# A minibinder against a Collinsella MqsA family antitoxin

The target was the MqsA family antitoxin of a type II toxin-antitoxin system from Collinsella, and the starting design was a 66-residue minibinder. All structures and binding outcomes here were computed, not measured.

Target sequence: MRCMECGKEMQFTTAPMTEIYRGEKITVKGIEHYVCECGNDEMTTTEATKLAHALASQYAKAHELLSPSDIKDLRSDLGLTQHEFESLLGVSKPTASRWENGASQQSITANNLMKLIRDVPEVRTYLGLSSGEMASRLNASRFSVILGGEAPAYRDSAPLADENAFRLEM

Starting design: MNRYMLFIKSGDGGYRFYVLYRLDEDTGEFSPVRDDRGIIYFATLADAVEYAERNNYPEFRIRRLV

Here is the predicted structure of the unmutated complex.
């Protein structure tokens, strides 16, 4: 295969490739590509697509991301439309559709929030998600919390860059 | 690689850019994908592949620069 830049014959290789995906270095094995003495390398449609999918897959595994079907199942189990789900999570349209179709991958933050909603009943109670209250979930602003016996103000005062808040996130 | 392209690191610790080539159906040759500002340089491989898929290019190559 000849280099697109210099026209010289390139050397075939399957040497591991390290790429940046979402700010992280991920090494992928078994991708066919061609290296030119000019320092550049090239890959075909099939191998470039394979590499992109492997990066997303390894990132998802490393961070235990919910799959597109996991996200759809969660939303369906909650009885929410995509729009209601977006409102619940504080994300814009059409984010839920793109996650469920595999067109985009959720952030770690959104992922962890979805896992908490799925796995922790107290989180569902806090968000007003109960089996008999599906119609009341349509507006995320209705989750502004005034708890009758508690001191809700300091719950709202959590500082954004507080080192103590950072430790709690661990 | 264009000599005037000073690439700012985006958290990867190195300079790595990608040029997407598509098959020109009229000539049968691969040519670099362009927008209204010239050749598009992608900061990541995933961005280049996503662009090609979004635009439904059936045949493309990606050149990794460094």

The binder's third strand lay along a target strand, with Phe60, Ile62 and Arg64 forming backbone hydrogen bonds to target Thr45, Met43 and Asp41, respectively. Alongside, Leu45 and Val49 of the binder's second helix covered a nonpolar patch made of target Met43, Ala48, Leu51 and Ala52. Below, residues belong to the binder unless marked as the target's.

## The third strand and neighbouring helix

Round 1 tested D12E+R61Y+R63K. Loop residue Asp12 had grazed target Lys25, Arg61 had rested on target Met1 and Met4, and Arg63 had formed a salt bridge with target Glu5. The set was expected to weaken binding. No reliable pose emerged, leaving the cause unresolved.

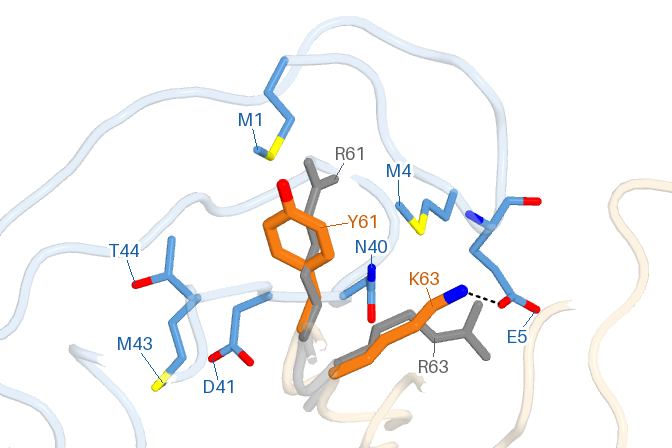
R63K and R61Y near target Met1, Met4 and Glu5, with old side chains gray, new ones orange and target residues blue. The close-ups each come from a single predicted structure, whose polar contacts are dashed; the description keeps to bonds found in a majority of the models.

Round 2, V49W+I62W, replaced Val49, which sat against target Ala48 and Ala52, and Ile62, which also met target Ala48. In the model, the pair appeared to impair binding severely. The variant could not be placed with confidence; the indole rings probably needed more room than this close-fitting surface offered.

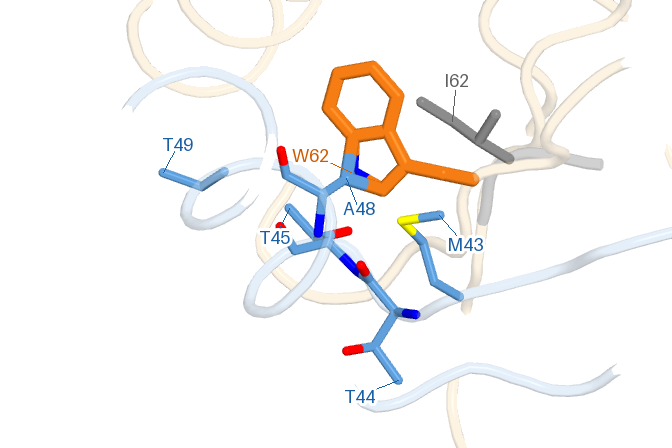
I62W beside target Met43, Thr45 and Ala48.

Round 3 combined A46E+V49K+F60Y. Ala46 had touched target Tyr21, Val49 the target alanines, and Phe60 target Thr45. The predicted interaction lost strength against the current lead, still the starting design. Its geometry was uncertain, though new charges beside a nonpolar patch may have been costly.

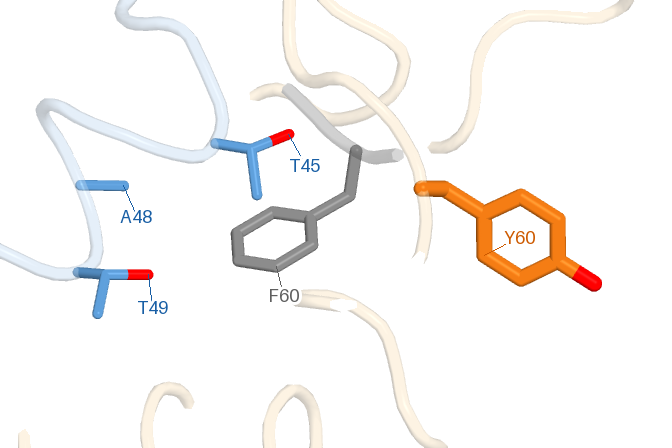
F60Y near target Thr45 and Ala48, with the variant laid onto the earlier pose.

Round 4 tested N2S+R63V. Asn2 had no steady target contact, while Arg63 lay against target Glu5, Asn40 and Glu42. The variant far outperformed the current lead in predicted binding, and both mutations were carried forward. Val63 gave up the salt bridge to target Glu5 but kept the other neighbours and reached target Met4, while Leu65 settled against target Glu5. Valine favors strands and suits a methionine neighbour, which plausibly helped, although its effect was not separated from that of N2S.

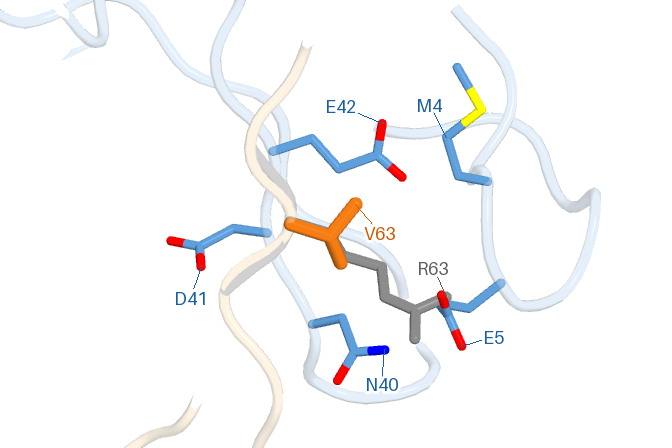
R63V among target Met4, Glu5, Asn40 and Glu42.

Round 5, E59R+L65R, changed loop residue Glu59, which skimmed target Thr45, and Leu65, beside target Glu5. Binding was expected to stay about the same, and the pair was not kept. Arg65 formed a salt bridge with target Glu5, but Val66 lost its contact with target Gly39 and its backbone hydrogen bond to target Asn40. Gain and loss may have cancelled.

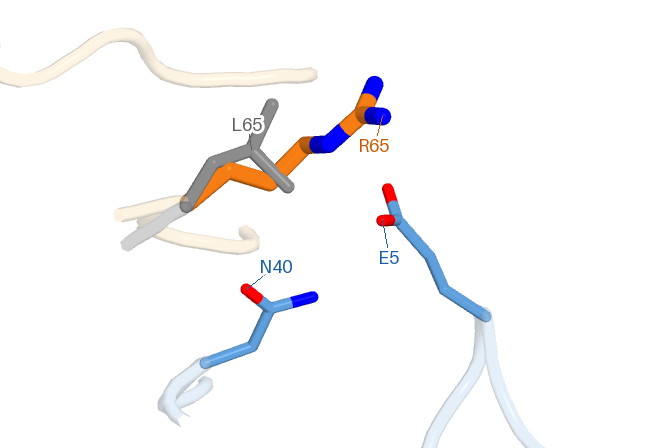
L65R beside target Glu5 and Asn40.

## The nonpolar patch and its rim

Round 6 tested L45K+R61D. Leu45 had nestled among target Met43, Leu51 and Ala52, and Arg61 against target Met1 and Met4. The pair appeared to impair modelled binding greatly. No dependable pose was found. Burying lysine in a nonpolar site, or placing aspartate near target Glu42, could each have been unfavorable.

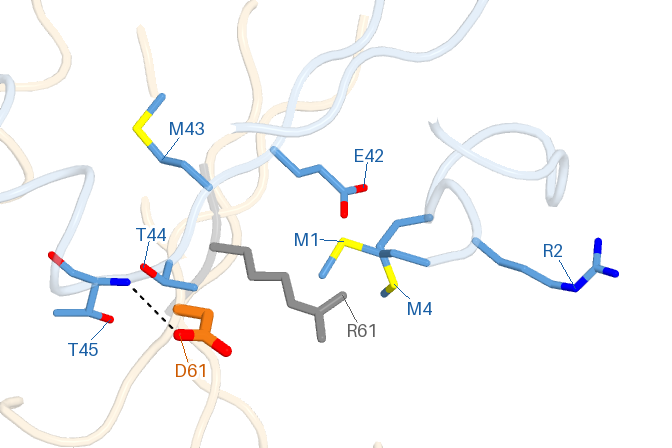
R61D near target Met1, Met4 and Glu42.

Round 7 introduced Y18R+E53Q+F60R. Tyr18 had hydrogen-bonded to target Glu19, Glu53 had brushed target Thr49 and His53, and Phe60 had covered target Thr45. The computed interaction was far weaker than the current lead's. With no trustworthy pose, the loss of aromatic packing remained only a possible explanation.

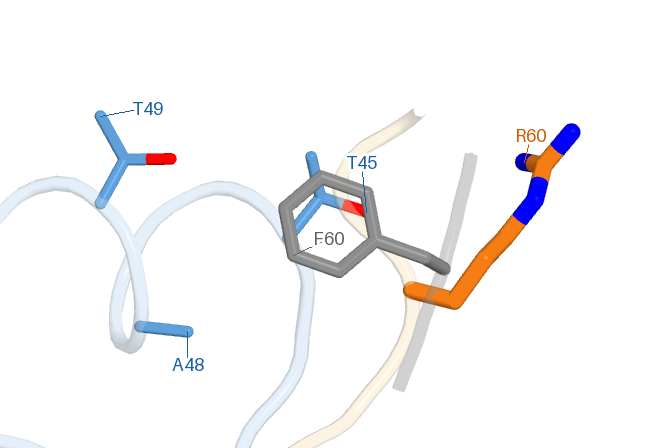
F60R near target Thr45 and Thr49, with the variant laid onto the earlier pose.

Round 8 tried F30W+L45K+L65Y. Phe30, on the second strand, had touched target Met4, Leu45 the nonpolar patch, and Leu65 target Glu5. The set fell far short of the current lead in predicted binding. Its placement was uncertain, but sharing L45K with round 6 made a buried charge the likely suspect.

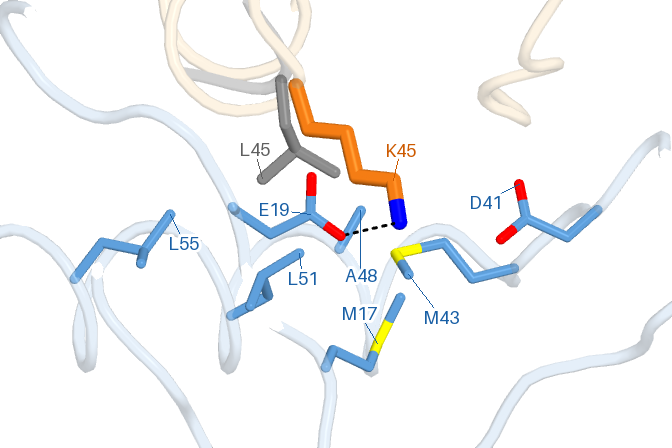
L45K facing target Met43, Ala48 and Leu51.

Round 9, L45F+F60W, enlarged Leu45 on the patch and Phe60 over target Thr45. It was expected to weaken binding. Phe45 additionally reached target Glu19, Ala48 and Leu55, and Trp60 reached target Ala48. However, Val49 and Ile62 both lost that alanine, and Glu50 lost its salt bridge to target Arg98. The larger rings seemed to crowd out their neighbours.

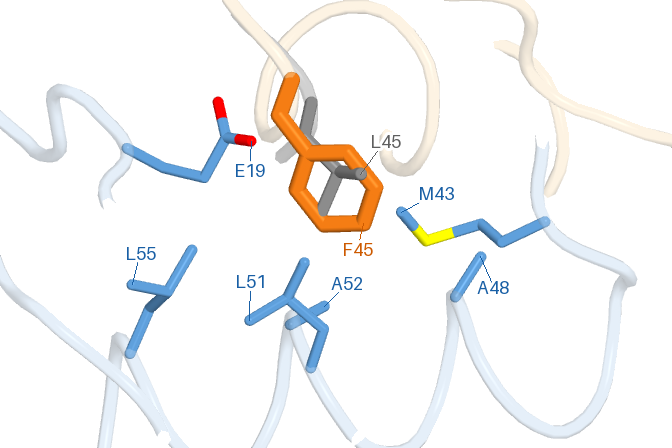
L45F among target Met43, Ala48, Leu51 and Leu55.

Round 10 tested V49N+E53D, where Val49 had met target Ala48 and Ala52 and Glu53 had only grazed the target helix. The pair appeared to have little effect on modelled binding and was not kept. Asn49 retained target Ala52, while Asp53 had no steady contact, suggesting that this rim tolerated small polar residues.

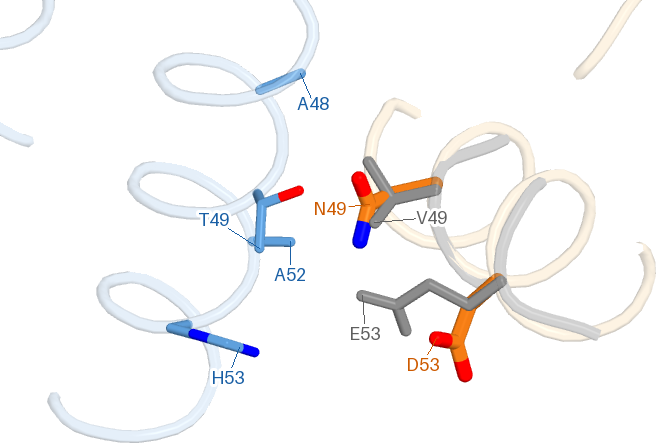
V49N and E53D opposite target Ala48, Thr49, Ala52 and His53.

## The binder's C-terminal end

Round 11 combined R3K+R64K+V66N. Arg3 had no lasting target contact. Arg64 had formed salt bridges with target Glu19 and Asp41 and a hydrogen bond to the backbone of target Thr18, while Val66 lay against target Gly39 and Asn40. The predicted interaction gained strength, and this variant became the current lead. Lys64 kept the salt bridge to target Glu19 and the backbone pairing with target Asp41, and Asn66 hydrogen-bonded to the backbone of target Gly39. A polar terminal residue may have suited this site, but the contacts did not fully explain the gain, since salt bridges to target Asp41 and, from Glu50, to target Arg98 disappeared.

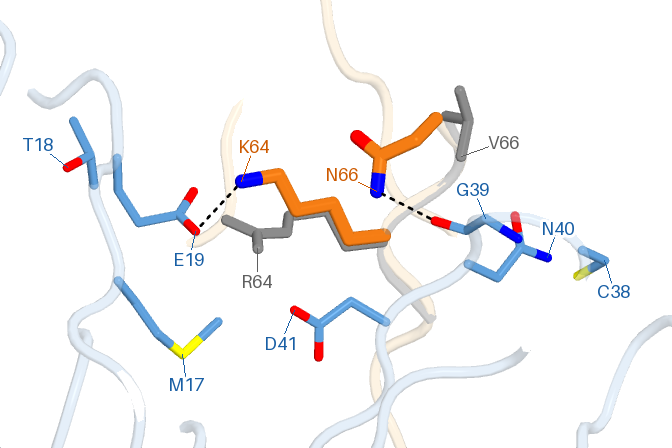
R64K and V66N near target Glu19, Gly39 and Asp41.

## Around target Thr45 and Ala48

Round 12 tested A46M+F60Y+I62V. Ala46 had touched target Tyr21, Phe60 target Thr45, and Ile62 target Ala48. The set underperformed the current lead in predicted binding. Backbone pairing survived, but Val62 leaned on target Met43 instead, Met46 reached target Ala52 as Leu45 lost it, and Phe30 left target Met4. The rearranged packing was perhaps less snug.

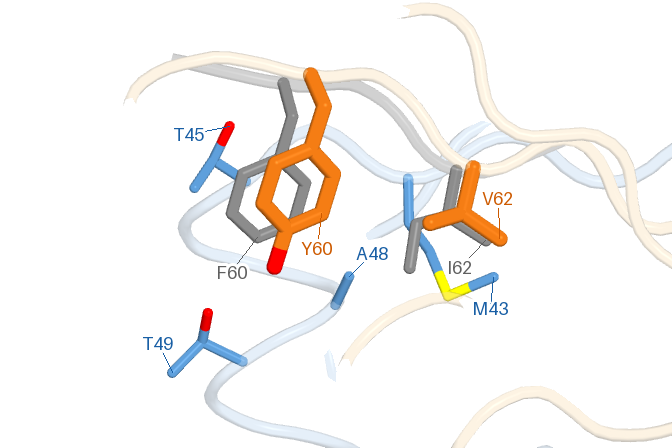
F60Y and I62V beside target Met43, Thr45 and Ala48.

Round 13, L45F+F60Y, again changed Leu45 on the patch and Phe60 at target Thr45. Weaker binding was expected. Both new rings reached target Ala48, while Val49 lost both target alanines and Phe30 lost target Met4. As in round 9, added bulk apparently displaced existing packing.

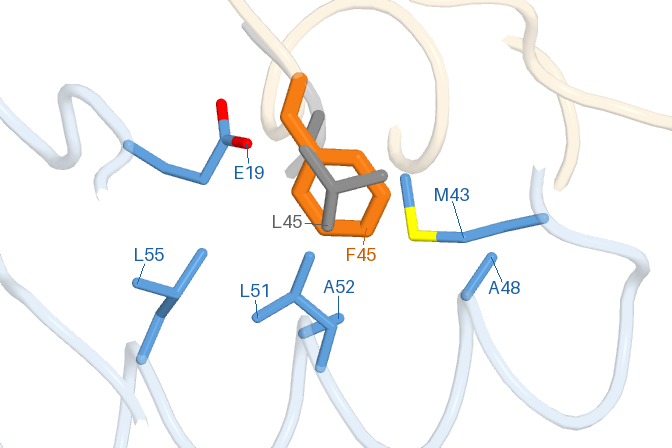
L45F against target Met43, Ala48 and Ala52.

Round 14 introduced F17P+F60Y+I62V. Phe17 had no steady target contact, whereas Phe60 and Ile62 paired with the target strand. The set appeared to impair computed binding. Tyr60 and Val62 preserved that pairing, and Tyr15 replaced Phe30 against target Met4. These contacts explained little; proline may have strained the binder's own fold.

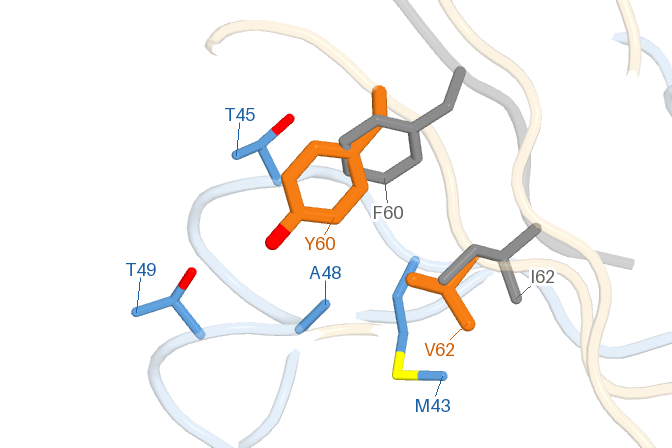
F60Y and I62V near target Met43 and Thr45, with the old binder laid onto the new pose.

Round 15 tried G14K+L45F+I62V. Loop residue Gly14 had no stable contact, while Leu45 and Ile62 shared the nonpolar patch. The modelled interaction lost much of its strength against the current lead. The binder shifted, with Phe45 spreading onto target Glu19 and Ala48 and Val62 keeping only its backbone pairing. Enlarging one side chain apparently did not compensate for trimming the other.

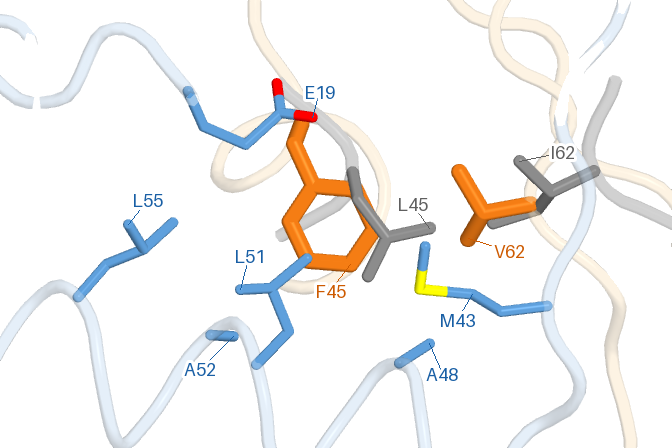
L45F and I62V near target Met43 and Ala48, with the old binder laid onto the new pose.

Round 16 tested V49I+E53Q+F60N. Val49 had covered the target alanines, Glu53 had skimmed target Thr49 and His53, and Phe60 had held target Thr45. Predicted binding fell far below that of the current lead. The pose moved: Ile49 met target Ala48 and Thr49, Asn60 had no steady contact, and Leu45 lost target Met43. Removing the ring may have loosened that end of the strand pairing.

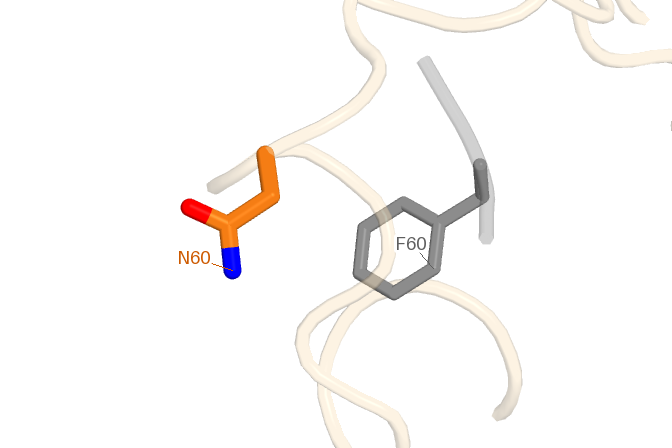
F60N, with the old binder laid onto the new pose and no target residue close enough to draw.

## The interface as a whole

The best design came from round 11 and carried N2S+R3K+R63V+R64K+V66N. It had a confidently modelled interface and was predicted to bind far better than the start.

Final design: MSKYMLFIKSGDGGYRFYVLYRLDEDTGEFSPVRDDRGIIYFATLADAVEYAERNNYPEFRIVKLN

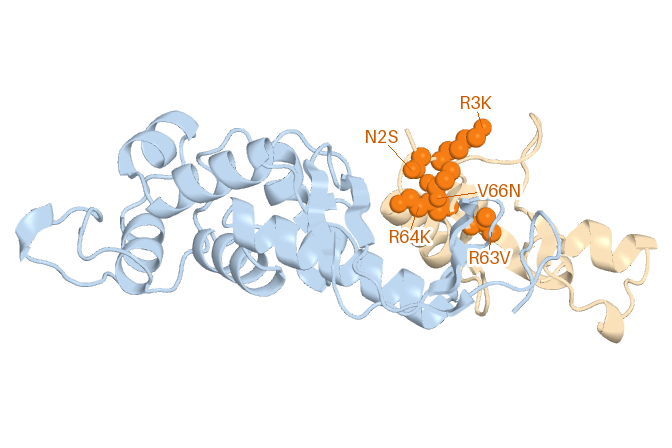
The final complex, with the target pale blue, the binder pale orange and side chains that differ from the start as orange spheres.

The predictions favored a binder strand paired with target Asp41, Met43 and Thr45, carrying phenylalanine at 60, arginine at 61 near target Glu42, isoleucine at 62 and a compact valine at 63 beside target Met4. They also favored lysine at 64 for target Glu19, asparagine at 66 for the backbone of target Gly39, and leucine at 45 on the nonpolar patch, flanked by small residues at 46 and 49.

They disfavored sets that put charge or aromatic bulk at 45 or 49, resized Ile62, or replaced Phe60 or Arg61. Because mutations always came in groups, these individual preferences remain inferences. Overall, close fit around target Met43 and Ala48 seemed to matter more to predicted binding than extra salt bridges or larger side chains.